# Designing a minibinder for N utilization substance protein B

The target is N utilization substance protein B from *Lihuaxuella thermophila*.

Target sequence: MMSRRTARETAIQTLYQMEFHPEDNDAVIRERGAGLKGPDHTFFLQLVEGVKNHTALIDSVIGRFLKAGWSVERLSSVDRAILRLSVSCSL

Starting binder: MESKLIKIALLFLDFLDDPEANTKEKGKKVVEEAMEILKEEDDDDDDDLIDILDYILSLVRILAALSPDKPNEGFAIIFDGFAKYRKLAQ

Predicted complex (target, then binder):
């Protein structure tokens, strides 16, 4: 992968934007990914689709590791996007 | 604020990609780089450094638990480094 950090950054931004456009997830993914080429685009898709397809499992994992009194729903949208990508990458 | 958190998260994910990641030197470097990001002068408006450090510690805890193939040495250094900064910030 020529720039794995760029693909991950784009994925976080995409996951964040998807929360504000839940009916248009595929459109958001296409728009954000349009500027990525070759292996970066492939990696970006793997990241975003991995979170999208396994969100309930990922959120369940996140919830188990948060401090008492904290939940996934209590996180800001940015924090949630970061954690979802991070957990998905580690599974 | 969000920009700093994204940069720090990306730093941790790069650490996970590094096959040499679980050394004391790499762990110390991650903490140093993250603290430089937190000290960036483009804002001083974050009134809750404790909440940021708690978030970072939660992220490190999650990533360490989900990376059982790696020795814990680098993650232990990272966790201890941020815990020390959190204690000093109280």
């Amino acid at each position: 992968m020529m720039s794995r950090r760029t693909a991950r950054e784009t994925a976080i931004q995409t996951l964040y934007q998807m929360e504000f456009h839940p009916e248009d997830n595929d459109a958001v993914i296409r728009e954000r990914g349009a500027g990525l080429k070759g292996p970066d685009h492939t990696f970006f898709l793997q990241l975003v689709e991995g979170v999208k397809n396994h969100t309930a499992l990922i959120d369940s994992v996140i919830g188990r590791f948060l401090k008492a009194g904290w939940s996934v729903e209590r996180l800001s949208s940015v924090d949630r996007a970061i954690l979802r990508l991070s957990v998905s990458c580690s599974l | 604020m969000e920009s700093k958190l994204i940069k720090i998260a990306l730093l941790f994910l790069d650490f996970l990609d590094d096959p040499e990641a679980n050394t004391k030197e790499k762990g110390k470097k991650v903490v140093e780089e993250a603290m430089e990001i937190l000290k960036e002068e483009d804002d001083d408006d974050d009134d809750d450094l404790i909440d940021i450090l708690d978030y970072i510690l939660s992220l490190v805890r999650i990533l360490a638990a989900l990376s059982p193939d790696k020795p814990n040495e680098g993650f232990a250094i990272i966790f201890d480094g941020f815990a020390k900064y959190r204690k000093l910030a109280q």

All structures and effects described here are computed predictions, not measurements.

## Step 1: What does I6L/S58V do?

Result: The predicted effect is positive, making this the current lead. In binder helix 1, L6 keeps target I12 and I82 but leaves V78. In helix 3, V58 reaches target F65, which serine did not steadily touch. Binder M1 and L5 also gain contacts. Broader hydrophobic coverage may explain the gain, though neither replacement is tested alone.

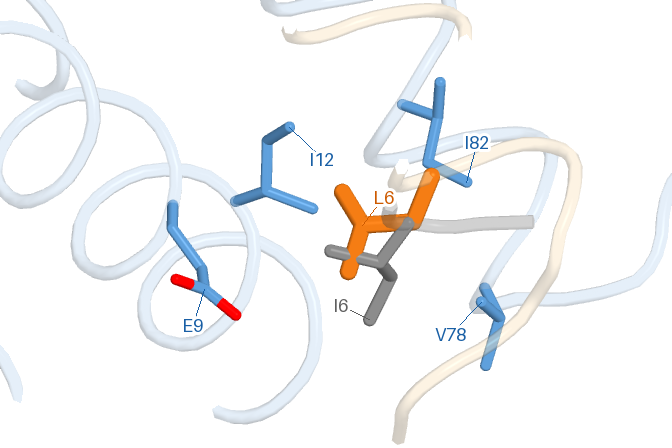
I6L beside target E9, I12, V78 and I82, with the old side chain gray, the new one orange and target residues blue. Each close-up shows one of several predicted models, with close polar atoms joined by dashes; the discussion ignores those that don't recur across predictions.

## Step 2: How does A9F/L66R fare?

Result: The predicted effect is strongly negative. The binder can no longer be placed reliably. Its A9, in helix 1, had grazed target I82 and S86, while its L66, in helix 3, lay against target V61, V87, S90 and L91. Phenylalanine may crowd the first site, and arginine's charge probably suits the largely nonpolar second site poorly.

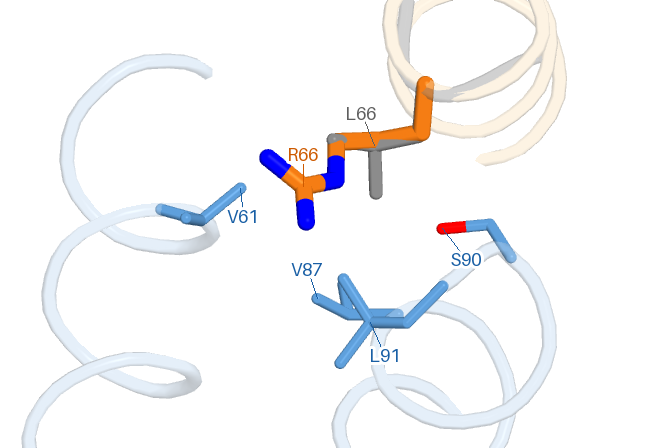
L66R with target V61, V87, S90 and L91.

## Step 3: What follows from L13A/L63F?

Result: A strongly negative effect is predicted. The binding arrangement becomes uncertain. Binder L13 had touched target R8, S86 and C89, and binder L63 also met S86. Shrinking one leucine while enlarging the other may spoil their shared fit.

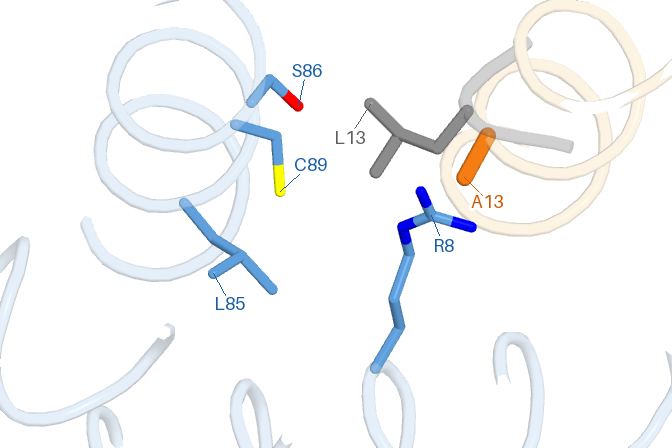
L13A with target R8, L85, S86 and C89.

## Step 4: What about L59F/L66I?

Result: This helix 3 pair has a strongly negative predicted effect. Binder F59 adds target I82 and S86 to its L83 contact, but binder I66 loses target V61 and L91, and other contacts disappear too. Both positions stay hydrophobic, suggesting that shape matters.

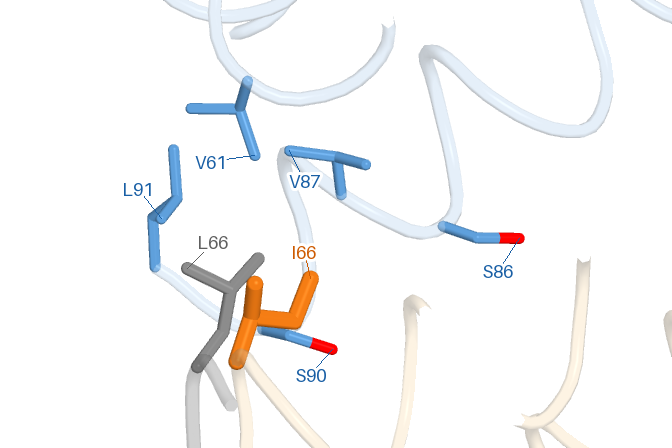
L66I with target V61, S86, V87, S90 and L91.

## Step 5: What does D14Y/D17Q change?

Result: The prediction is strongly negative. No dependable complex emerges. In the current lead, binder D14 forms salt bridges from helix 1 to target R5 and R8, and D17 to target R4 and R8. Neutral replacements cannot pair charges with this arginine cluster, a likely reason for the decline.

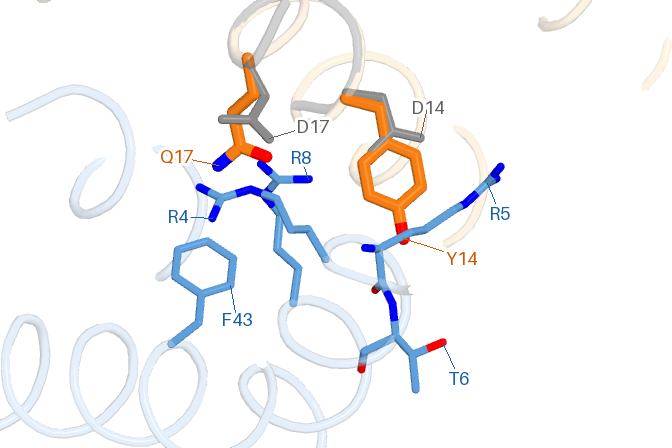
D14Y/D17Q laid onto the earlier design's pose, near target R4, R5 and R8.

## Step 6: How does L6V/D14P compare?

Result: Its predicted effect is strongly negative. The shorter binder V6 keeps target I82 but loses I12. Binder P14 gives up the salt bridges to target R5 and R8, and proline may also distort helix 1.

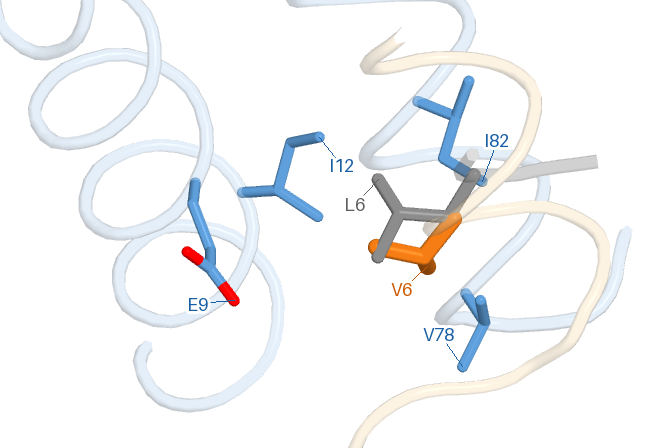
L6V with target E9, I12, V78 and I82.

## Step 7: What does A9F do alone?

Result: By itself, it has a strongly negative predicted effect. The binder's placement becomes unreliable. Alanine's light contact with target I82 and S86 apparently does not mean that a ring fits easily there.

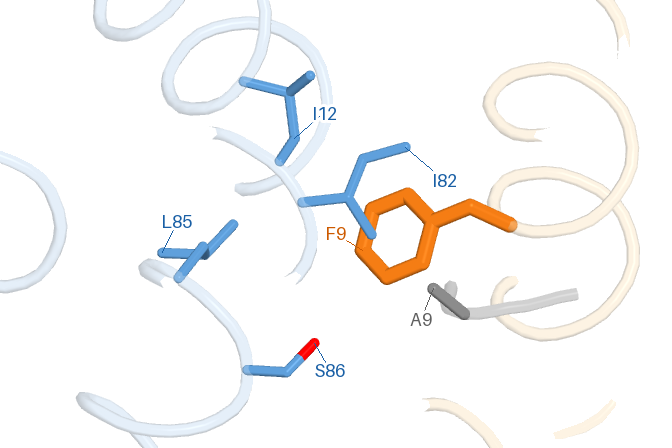
A9F with target I12, I82, L85 and S86.

## Step 8: What happens with L6R/I62V?

Result: The predicted effect is negative. Binder R6 retains target I12 and I82 and adds a salt bridge to E9, while binder V62 still meets target F65. Binder D17 loses its packing against target R8. The new bridge may not repay the cost of placing charge beside nonpolar residues, though the smaller valine could also contribute.

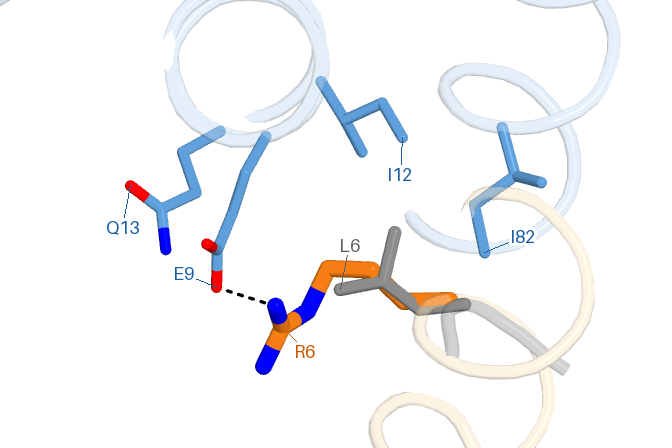
L6R with target E9, I12, Q13 and I82.

## Step 9: Where does A9G/L66M lead?

Result: The pair is strongly negative in the prediction. The complex is too uncertain to interpret. Glycine may loosen binder helix 1, and flexible methionine may fit target V61, V87, S90 and L91 less well than leucine.

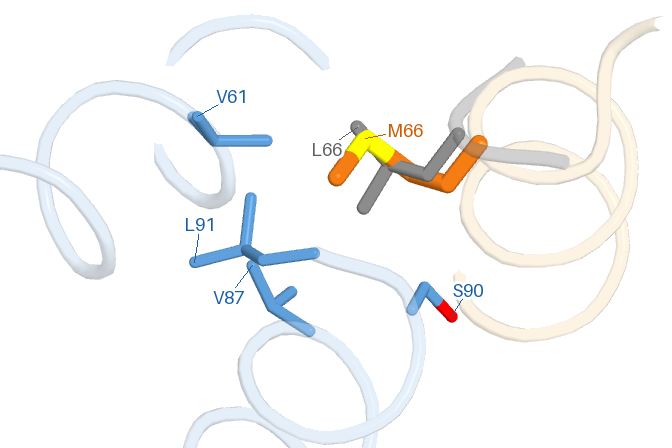
L66M with target V61, V87, S90 and L91.

## Step 10: What comes of E2V/Y55W?

Result: The predicted effect is roughly neutral, and the current lead stays. In a binder loop, V2 removes a negative charge near target E9 and touches V78. In helix 3, W55 trades target L75 for L83. Binder D54, V58 and L59 lose contacts, perhaps cancelling any gain.

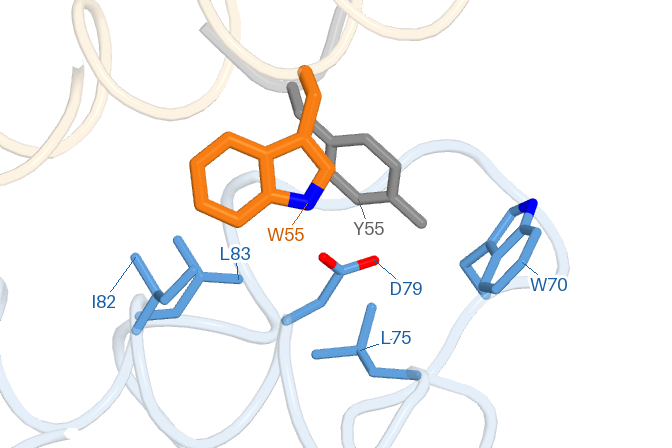
Y55W with target W70, L75, D79, I82 and L83.

## Step 11: How does R61I fare?

Result: A strongly negative effect is predicted. The binder finds no reliable position. Its R61, in helix 3, had rested against target F65 and hydrogen-bonded to that residue's backbone. Isoleucine's side chain cannot make this bond, which may be an important anchor.

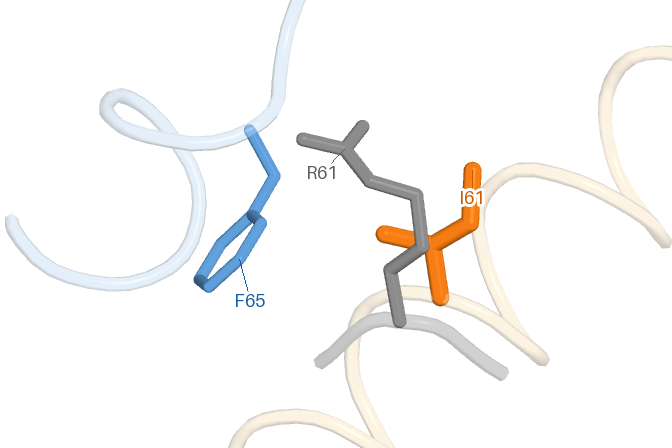
R61I with target F65.

## Step 12: What does Y55N do?

Result: The predicted effect is positive, and this becomes the current lead. Binder N55 exchanges tyrosine's contact with target L75 for a hydrogen bond to target D79. Binder L5, V58 and I62 gain contacts with target D79, L66 and I62, respectively. The compact amide suits an acidic partner and may let the helices settle closer.

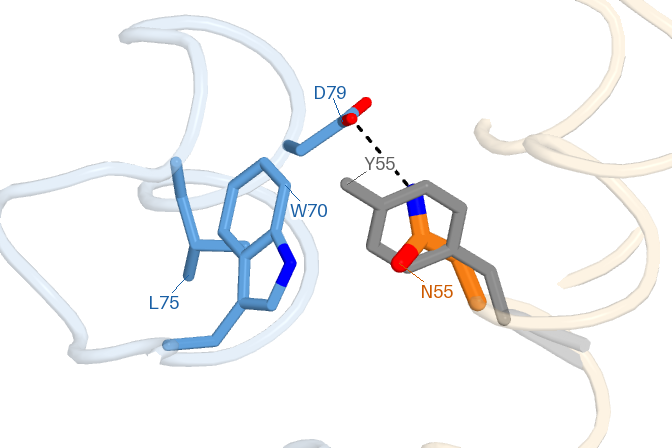
Y55N with target W70, L75 and D79.

## Step 13: What about L13M?

Result: Here the predicted effect is strongly negative. Binder M13 keeps target R8 and S86 but swaps C89 for L85, and the contact between the two chains' I62 residues disappears. Branched leucine may fill this site better.

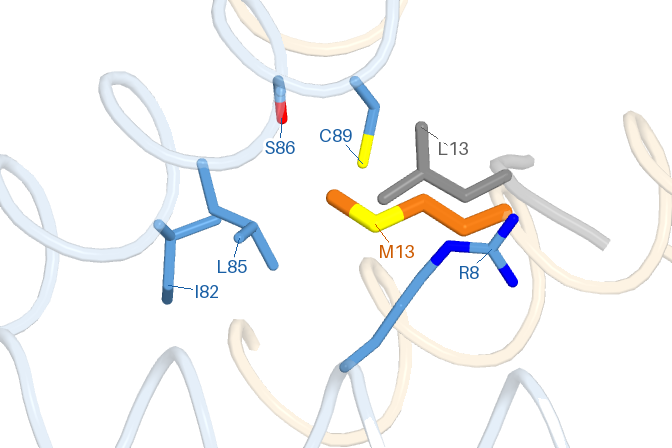
L13M with target R8, I82, L85, S86 and C89.

## Step 14: What happens with L16A/I52L?

Result: The prediction is positive, so both replacements join the current lead. Neither position, in binder helices 1 and 3, steadily touches the target before or after, and binder L63 loses target S86. The contacts do not explain the gain.

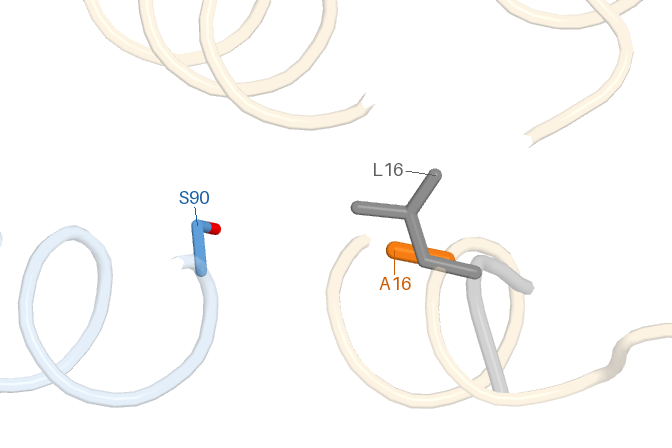
L16A with target S90.

## Step 15: How does L13M behave in this background?

Result: Its predicted effect is negative. Binder M13 again trades target C89 for L85. Binder V58 gains target L83, apparently too little to compensate.

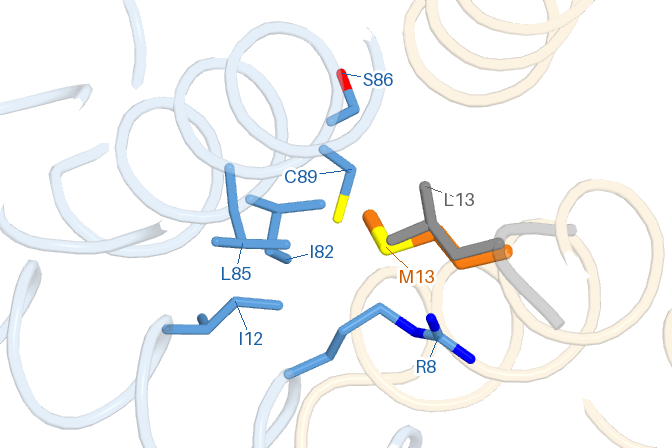
L13M with target R8, I12, I82, L85, S86 and C89.

## Step 16: What does A9F/F82H change?

Result: The predicted effect is strongly negative. No trustworthy arrangement results. Binder A9 had only brushed target I82, and binder F82, in helix 4, had no steady target contact. Crowding at position 9 could suffice, although histidine might also disturb the binder's fold.

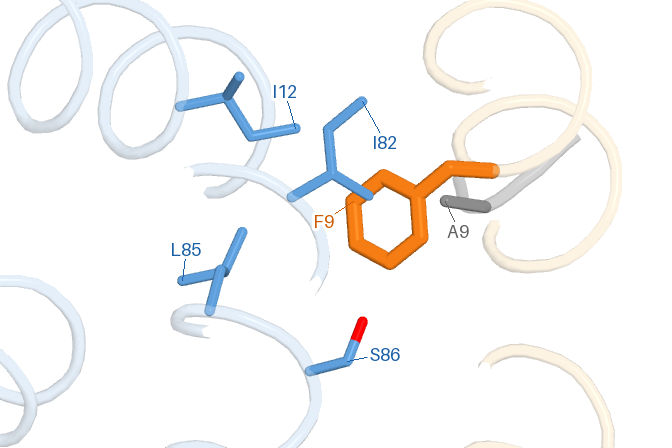
A9F with target I12, I82, L85 and S86.

## Step 17: How does A9F/L13M compare?

Result: Together they have a negative predicted effect. Binder F9 spreads across target R8, I12, I82, L85 and S86, but binder M13 retains only target R8, and binder D14 loses its salt bridge to that arginine. The ring seems to gain contacts at its neighbors' expense.

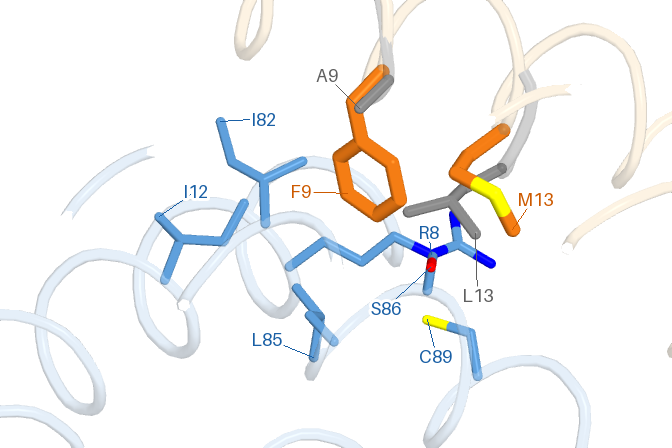
A9F/L13M with target R8, I12, I82, L85, S86 and C89.

## Step 18: What follows from A9F/N72K?

Result: The prediction is strongly negative. Binder F9 meets target I12, I82, L85 and S86, while binder L10 loses target R8 and binder L13 loses target S86. Position 72, in binder helix 4, makes no steady contact either way, so crowding by the ring is the likelier cause.

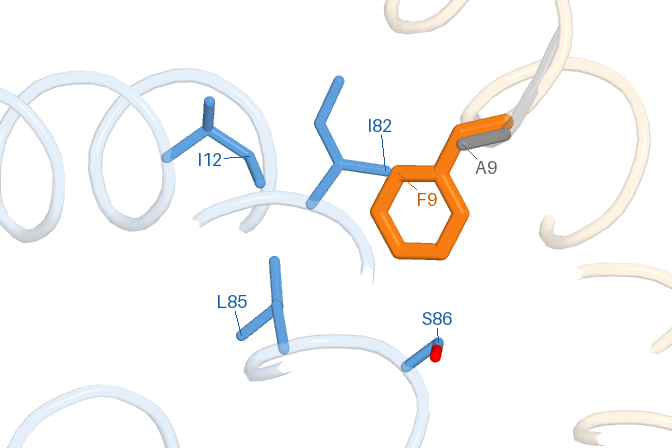
A9F with target I12, I82, L85 and S86.

## What does this target want from a binder?

The best design comes from step 14 and carries I6L/L16A/I52L/Y55N/S58V. Relative to the start, their combined predicted effect is strongly positive, and the interface is modelled with confidence.

Final binder: MESKLLKIALLFLDFADDPEANTKEKGKKVVEEAMEILKEEDDDDDDDLIDLLDNILVLVRILAALSPDKPNEGFAIIFDGFAKYRKLAQ

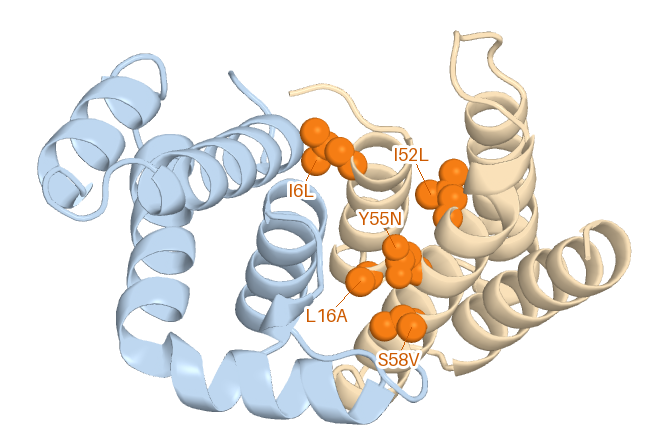
The final complex, with the target pale blue, the binder pale orange and side chains that differ from the start as orange spheres.

On binder helix 1, the predictions favor acidic D14 and D17 facing target R4, R5 and R8. Beside them, leucines at 6, 10 and 13 cover a surface that includes target R8, I12, I82 and C89, with a small alanine at 9.

On helix 3, they favor hydrogen-bond donors: N55 for target D79 and R61 for the backbone of target F65. Hydrophobic binder V58 and I62 also meet that phenylalanine, binder L59 covers target L83, and binder L66 fits target V87, S90 and L91. Binder D51 and D54 pair with target K67.

The predictions disfavor phenylalanine at binder position 9, methionine at 13 and isoleucine at 61. Paired replacements also argue, less directly, against removing the helix 1 acids, putting proline or glycine in that helix, or replacing binder L66. Extra contacts at one position appear to be a poor trade when established ones are lost.